Substitutions in an antibody Fv modelled against a Digenea bromodomain

The target was a bromodomain-containing protein from Digenea, possibly a single domain of it, with this sequence: MEPVWIQEAKQLAEKIRPILNALRSHILAGPFQKPVTVDEAPDYYDIIVFPIDLSTMWERLKSNYYVTKSLFIADMMRMFHNCRTYNQQDSYLYRSANTLERYFINKMKEADLWP

The site spanned several helices and neighbouring loops, with exposed hydrophobic side chains flanked by charged ones. The binder was an antibody Fv that started as: VH: EVQLQESGPSLVKPSQTLSLTCSVTGDSITDDMWSWIRKFPGNKLEYMGYIAGDDDEAYHPSLKSRISITRDTSKNQYYLQLNSVTTEDTATYYCARSLGDYWGQGTSVTVSS VL: DIVLTQSPATLSVTPGDSVSLSCRASQSIRRLLHWYQQKSHESPRLLIKYAKTSASGIPSRFSGSGSGTDFTLSINSVETEDFGMYFCQQVFKSLSTFGGGTKLEIK

Structure prediction before any mutation:
Amino acid sequence: MEPVWIQEAKQLAEKIRPILNALRSHILAGPFQKPVTVDEAPDYYDIIVFPIDLSTMWERLKSNYYVTKSLFIADMMRMFHNCRTYNQQDSYLYRSANTLERYFINKMKEADLWP
Amino acid sequence: EVQLQESGPSLVKPSQTLSLTCSVTGDSITDDMWSWIRKFPGNKLEYMGYIAGDDDEAYHPSLKSRISITRDTSKNQYYLQLNSVTTEDTATYYCARSLGDYWGQGTSVTVSS
Amino acid sequence: DIVLTQSPATLSVTPGDSVSLSCRASQSIRRLLHWYQQKSHESPRLLIKYAKTSASGIPSRFSGSGSGTDFTLSINSVETEDFGMYFCQQVFKSLSTFGGGTKLEIK
């Protein structure tokens, strides 16, 4: 029999799963699907100290890492902030991060997980 | 299913304003980027510009002085206005979600006296 | 402005041939490139997103490769339904641009 707090983490994961899948399915999310490779951006890890991506969040979800909604929000918001730190304001990726952030927040509000 | 549909005039006289509407069904326009793209005779595509959330729009530099893209989220529509048209604006005009995962059917616009 | 140069302008082939279409960018766009097909009297159809990811419902004979400035769309064993125009699009800048297109036609 699992402890109550593990059962609660699994219940939260069932609420988060459709949200994370919605983000993974969005056409603007392509650059965020997997860790940035050195071939794509040789200086990325010189600038971004705490990387995160949708595939890593998916693995964290499967391992019950997200024991609170705040941990999930922190990872997702950091992903968008990293993107805006690395990319220039006139880039497609910077603008995509802004649009995806609004999308994410609206999905979280629909699930009663925001703030 | 997401669907986009262009509507507006098929003939516009030089110096007039071209106004087109894109009606979107199957999704809300609030949380995405919405584009206007045109195809000239000779199969050349030009990305005209986009509108996304508040204060997030951009336009092709050659069109900046005469283009406007706006939206009405209550009608789930977005619009193209192109002022002072010439015969060189004759094209098929498309609306598209993001940078092109869904396209409307296109509307042919001729600029002629 | 980021200029995309597609070559060849026209490619004449027999059904069953395998072909490669080239798109070259005037500066690095990483992998931020889409490929489209447009048949006569139809809207463009997204084939490949982000250089190498197939869009939903696209036959496996279409594949994309490349990064930086040099990109390739490959069609393995061309079918009669594949004839038409092919365009690349950079999605690196928020003001996107298209290549001039490659016409794929029957020999």

All structures and binding changes described here were predicted by computation, and none was observed experimentally. Residues are numbered sequentially along each chain, and binder residues are marked VH or VL.

In the starting model, VH Met33 and VL Val91 lay against target Tyr92, and the backbone of VL CDR3 hydrogen-bonded to the backbone of target Asp90 and Tyr92. Salt bridges joined VH Asp56 to target Arg95, VL Arg31 to target Glu40, and VL Lys93 to target Asp90. Each step was made on the running best and kept only if it improved on it.

Step 1, VH A52Q with VL Y50E, scored far below the starting design. VL Tyr50 had rested on target Gly30 and Pro31, which glutamate only grazed; a carboxylate probably suited this nonpolar patch poorly. VH Gln52, like the alanine before it, made little contact.

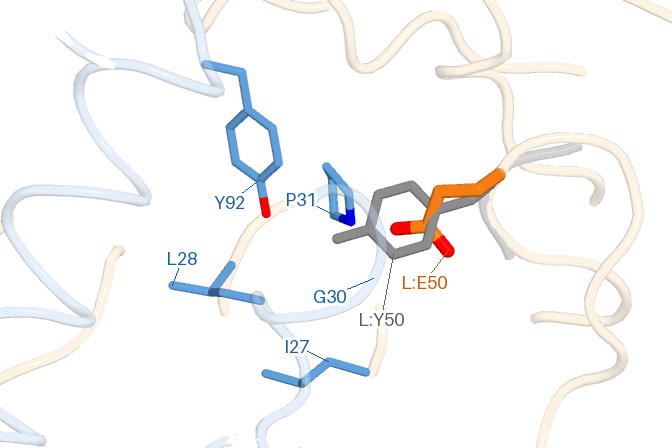
VL Y50E beside target Gly30 and Pro31, with the old side chain gray, the new one orange and target residues blue. Dashes in these pictures mark polar contacts in a single prediction; some don't hold up in repeat predictions, and the text doesn't count them.

In step 2, VL V91M and K93I sent computed binding down. Methionine lay against target Tyr92 as valine had, but isoleucine gave up the lysine's salt bridge to target Asp90 and merely brushed Ser91. The lost charge pair was a plausible cause.

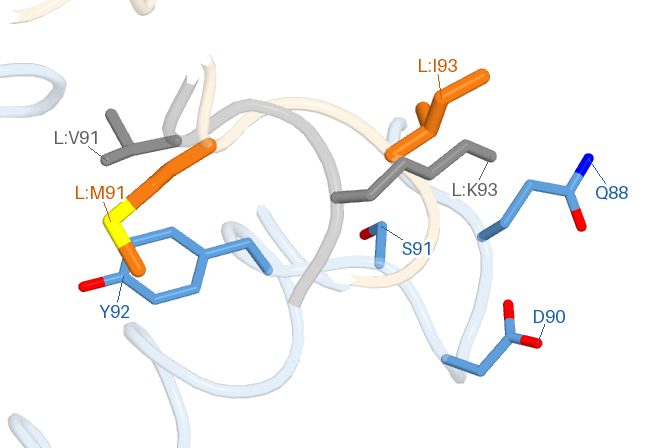
VL K93I and V91M near target Asp90, Ser91 and Tyr92.

Step 3 combined VH S98R with VL R30I, and computed binding went down sharply. VH Arg98 engaged target His26 and Ile27, where serine had only skimmed Leu28. VL Ile30 traded a hydrogen bond to target Asn87 for packing on Glu40. Several other contacts shifted and the VL Lys93 salt bridge disappeared, suggesting a wider disturbance of the fit.

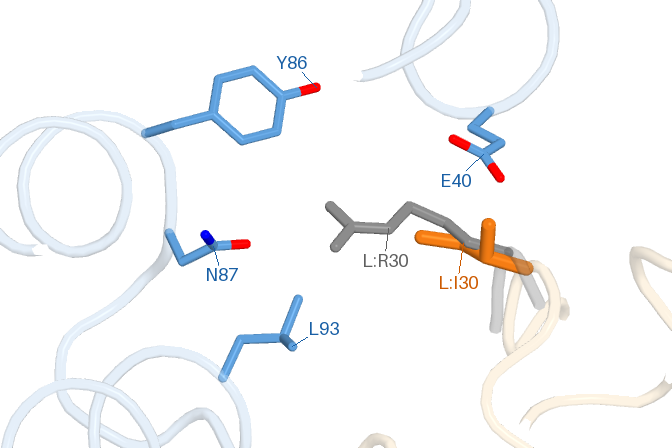
VL R30I with target Glu40, Tyr86 and Asn87.

With VH D31N and VL Y50A, step 4 scored far below the running best. VH Asn31 preserved the aspartate's contacts with target Tyr103 and Asn106. VL Ala50 no longer covered target Gly30 and Pro31, and VL Arg30 lost its bond to target Asn87, so removal of the ring seemed the likelier cause.

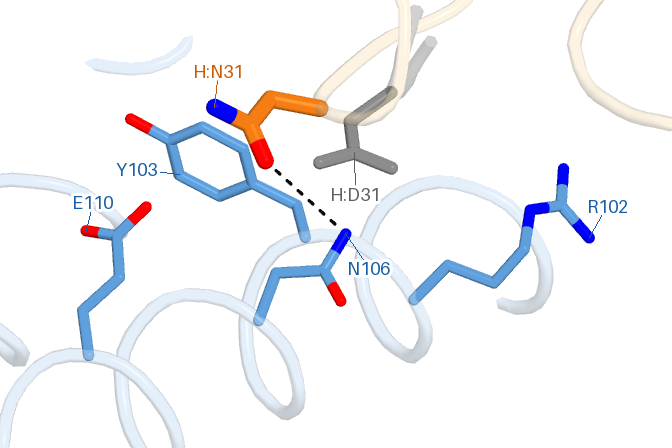
VH D31N beside target Tyr103 and Asn106.

Step 5 introduced VH S98G and VL S94R, and computed binding fell steeply. Glycine lost a marginal contact with target Leu28. VL Arg94 kept the backbone-to-backbone bond to target Asp90 but lacked the serine's side-chain bond, and it brought a potentially repulsive positive charge close to target Arg95. VH Tyr50 lost its hydrogen bond to that arginine, while VH Asp54 gained a salt bridge to target Arg102.

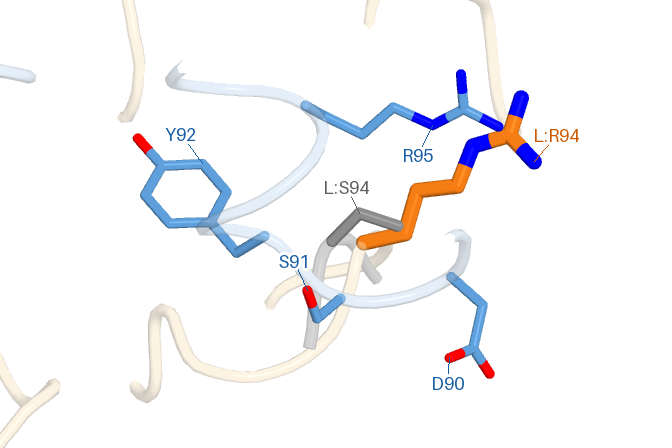
VL S94R with target Asp90 and Arg95.

VH G53V and VL F92N, in step 6, scored far below the running best. Valine pressed against target Thr99 and Arg102, where glycine had made almost no contact, and VL Asn92 kept the backbone bond to target Tyr92. VH Asp54 gained a salt bridge to target Arg102, but VL Lys93 lost its own and VH Asp31 came off target Tyr103. The added bulk may have shifted the Fv.

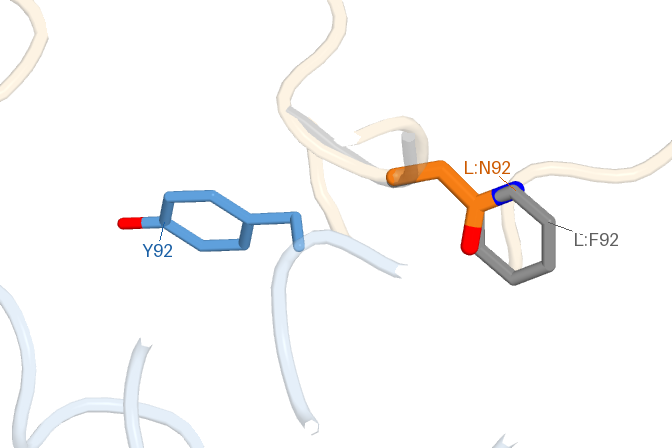
VL F92N next to target Tyr92.

Step 7 paired VL R30L with VL Y50K, and computed binding went far down. The original residues had bonded to target Asn87 and covered target Gly30 and Pro31, respectively. The new complex could not be placed reliably, so its contacts offered no explanation.

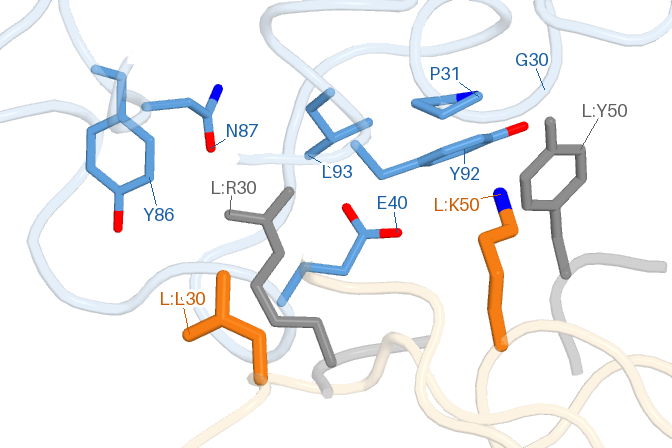
VL Y50K and R30L with target Gly30, Pro31 and Asn87.

In step 8, VH M33V and VL F92M scored below the running best. VH Met33 had reached target Leu28 and Tyr92, whereas the shorter valine lay against Thr99. VL Met92 retained the backbone bond. New packing by VH Ser98 on target Leu28 and VH Tyr50 on target Arg95 apparently did not replace the methionine's hydrophobic reach.

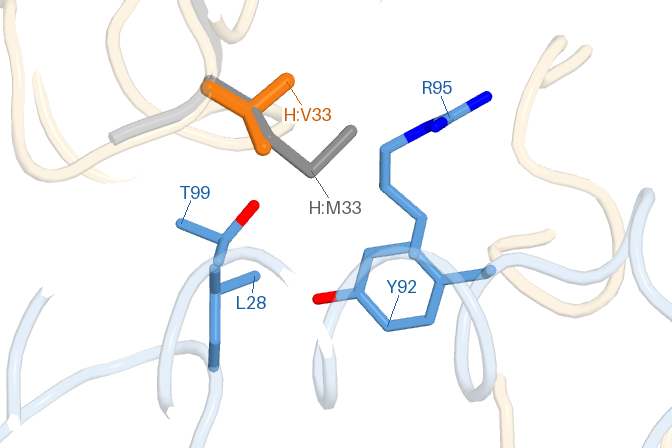
VH M33V among target Leu28, Tyr92 and Thr99.

Step 9, VL L32I with VL Y50F, scored far below the running best. Isoleucine still met target Leu93, and phenylalanine still covered target Gly30 and Pro31. The contacts did not explain why these conservative substitutions cost so much.

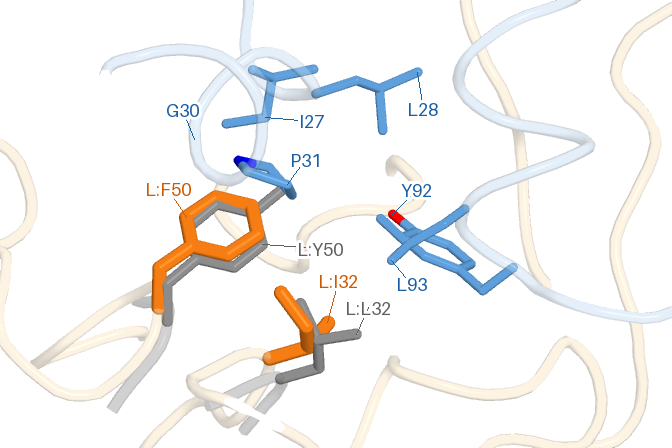
VL Y50F and L32I with target Gly30, Pro31 and Leu93.

After VH D56I and VL V91F in step 10, computed binding went down. Isoleucine replaced the salt bridge to target Arg95 with simple packing, and VH Tyr50 lost its bond to the same residue. VL Phe91 stayed against target Tyr92, but the hydrogen bonds from VL Phe92 and VL Arg30 vanished, possibly because the larger ring crowded the interface.

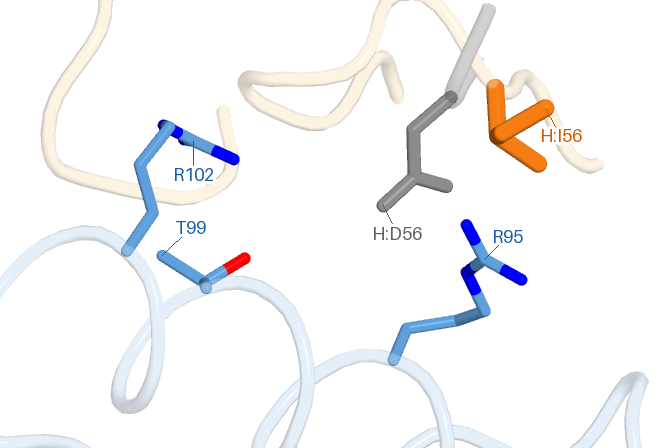
VH D56I beside target Arg95, Thr99 and Arg102.

Step 11 made VH G53S and D56N and scored far below the running best. Serine added a hydrogen bond to target Arg102. Asparagine touched target Arg95 without a salt bridge, and the VH Tyr50 bond was again lost. Together with step 10, this suggested that the negative charge at VH position 56 mattered.

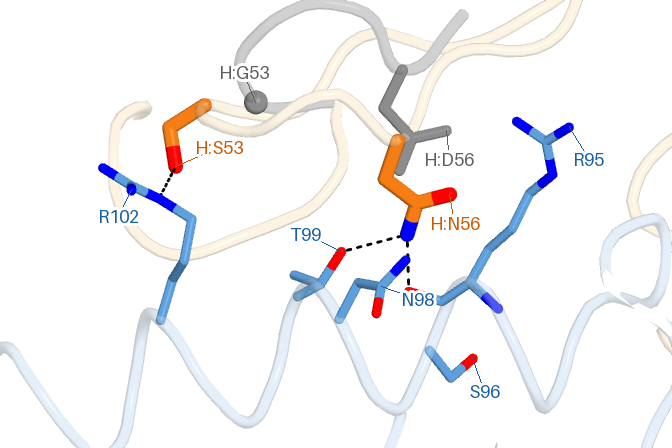
VH D56N and G53S with target Arg95 and Arg102.

VH S98L and VL F92Y lowered computed binding in step 12. Leucine reached target Tyr92, which serine had not, VL Tyr92 kept the backbone bond, and VL Ser94 gained contact with target Arg95. Nothing in these contacts accounted for the decline.

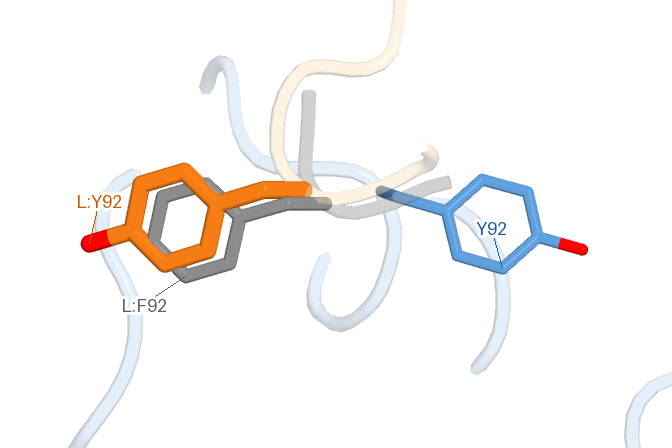
VL F92Y next to target Tyr92.

Step 13, VL F92L with VL S94A, scored above the starting design and became the running best. Both positions kept their backbone bonds, to target Tyr92 and Asp90 respectively, while alanine gave up the serine's side-chain bond to target Asp90. That bond was apparently dispensable, but the contacts did not reveal the source of the gain.

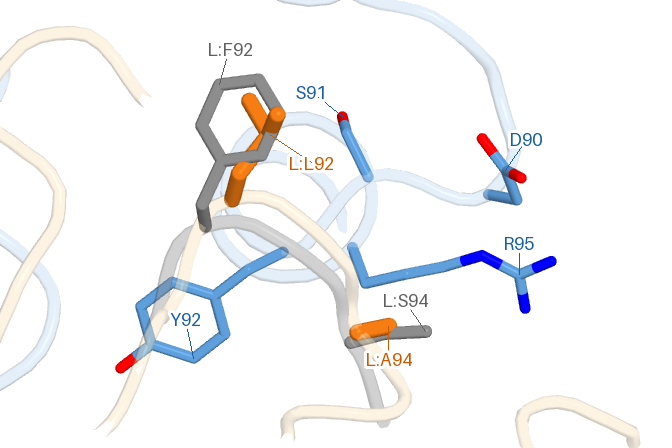
VL S94A and F92L with target Asp90, Tyr92 and Arg95.

In step 14, VH S98M and D101L drove computed binding far down from the new running best. Methionine turned glancing contacts with target Leu28 and Tyr92 into close packing, and leucine lay on target Ile27 as aspartate had. Despite some gains elsewhere, VH Met33 left target Leu28, and VH Asp31 lost target His26 and Tyr103. The larger side chains may have displaced established contacts.

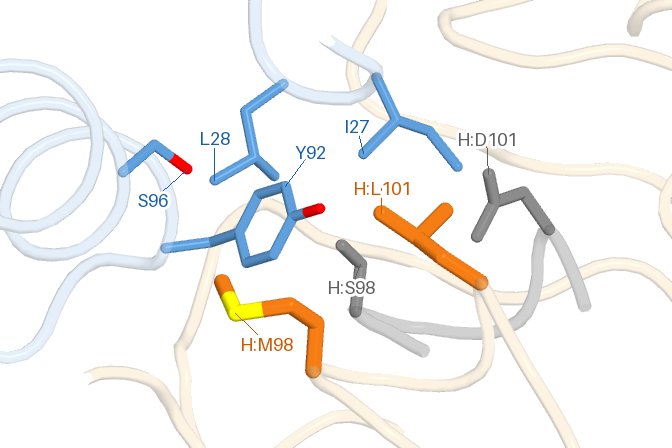
VH S98M and D101L near target Ile27, Leu28 and Tyr92.

With VH D32N and L99P in step 15, computed binding went up, and both substitutions were carried forward. VH Asn32 remained in light contact with target His26, Ile27, Leu28 and Thr99. VH Leu99 had leaned on target Tyr92, whereas proline lay on target Ile27. Proline may have stiffened VH CDR3, or a neutral amide may have suited the largely nonpolar surroundings; the two effects were not separated.

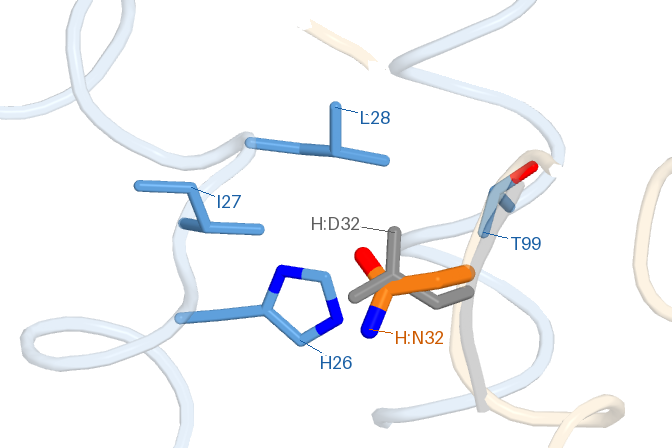
VH D32N with target His26, Ile27, Leu28 and Thr99.

Step 16, VH D54N with VL A94S, scored about level with the running best and was not kept. Neither residue at VH position 54 held a stable target contact. The restored serine regained its side-chain bond to target Asp90 and touched Arg95. This hinted that VL F92L had mattered more in step 13, although the accompanying substitution left that uncertain.

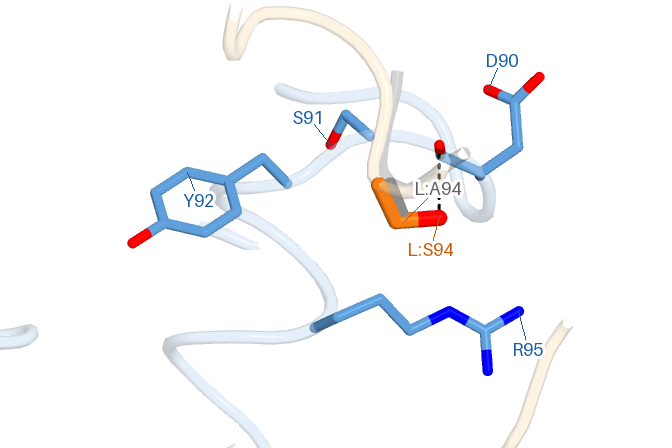
VL A94S beside target Asp90 and Arg95.

VH D31E and VL Y50I, in step 17, scored below the running best. Glutamate kept the aspartate's backbone bond to target His26 and its packing on Tyr103, but approached the like charge of target Glu110. Isoleucine only grazed target Pro31, on which tyrosine had rested. Either repulsion or lost packing could have contributed.

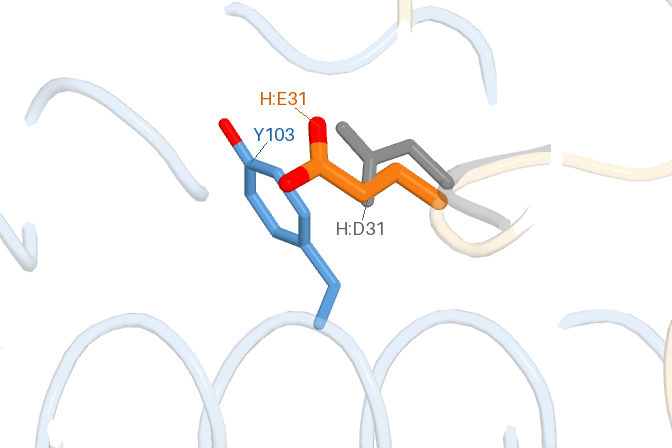
VH D31E next to target Tyr103.

Step 18 introduced VL R31K and Y50R and left computed binding about unchanged, so the running best stood. VL Lys31 exchanged the arginine's packing on target Glu40 for a salt bridge to Asp39. VL Arg50 covered target Gly30 as well as Pro31, suggesting that its long side chain and flat guanidinium group could stand in for the ring, though the new salt bridge may have masked a cost.

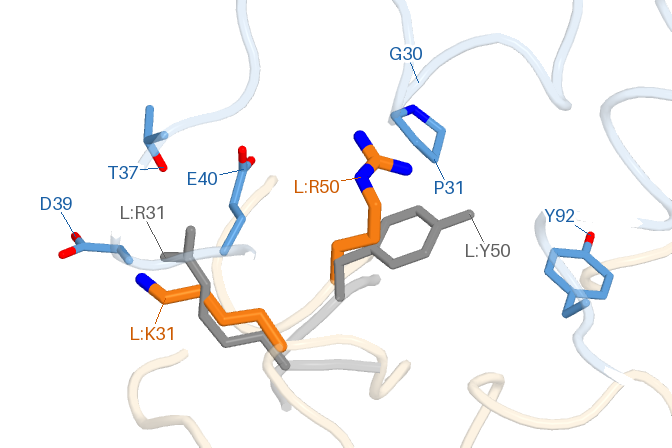
VL Y50R and R31K with target Gly30, Pro31, Asp39 and Glu40.

The best design overall came from step 15 and carried VH D32N and L99P with VL F92L and S94A. It scored far above the start in computed binding, and its interface was predicted with confidence. Its sequence was: VH: EVQLQESGPSLVKPSQTLSLTCSVTGDSITDNMWSWIRKFPGNKLEYMGYIAGDDDEAYHPSLKSRISITRDTSKNQYYLQLNSVTTEDTATYYCARSPGDYWGQGTSVTVSS VL: DIVLTQSPATLSVTPGDSVSLSCRASQSIRRLLHWYQQKSHESPRLLIKYAKTSASGIPSRFSGSGSGTDFTLSINSVETEDFGMYFCQQVLKALSTFGGGTKLEIK

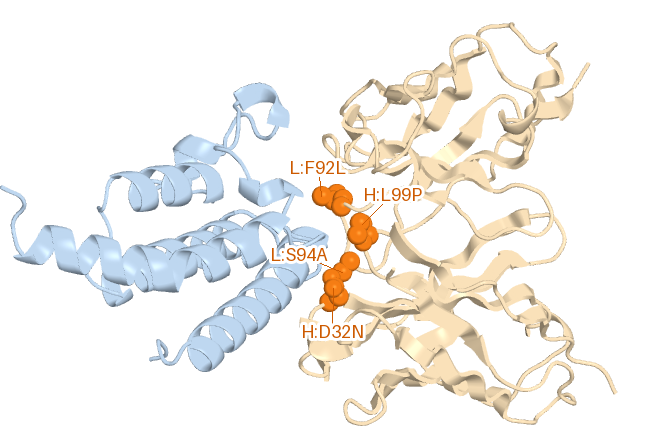
The whole final complex, with the target pale blue, the binder pale orange and side chains that differ from the start as orange spheres.

Taken together, the predictions favored a close hydrophobic fit around target Ile27, Leu28, Tyr92 and Leu93. This came from a long methionine at VH 33, proline at VH 99 alongside a neutral VH Asn32, and the aliphatic VL Leu32 and Val91. VL positions 92 and 94 held target Tyr92 and Asp90 through backbone bonds, faring best with leucine at the former and a small alanine or serine at the latter. Around this core, the predictions favored an acidic VH 56 and a hydrogen-bonding VH Tyr50 facing target Arg95, a basic VL 93 facing target Asp90, VL Arg30 at target Asn87, and VH Asp31 at target His26 and Tyr103. Target Pro31 was best covered by tyrosine, or possibly arginine, at VL 50.

The changes to avoid, judging by computed binding, were neutralizing VH Asp56 or VL Lys93, placing like charges near target Arg95 or Glu110, shortening VH Met33 or VL Tyr50, and replacing VH Gly53 or Ser98, even where this added contacts. Because every step changed two residues, these preferences for individual positions remained inferences.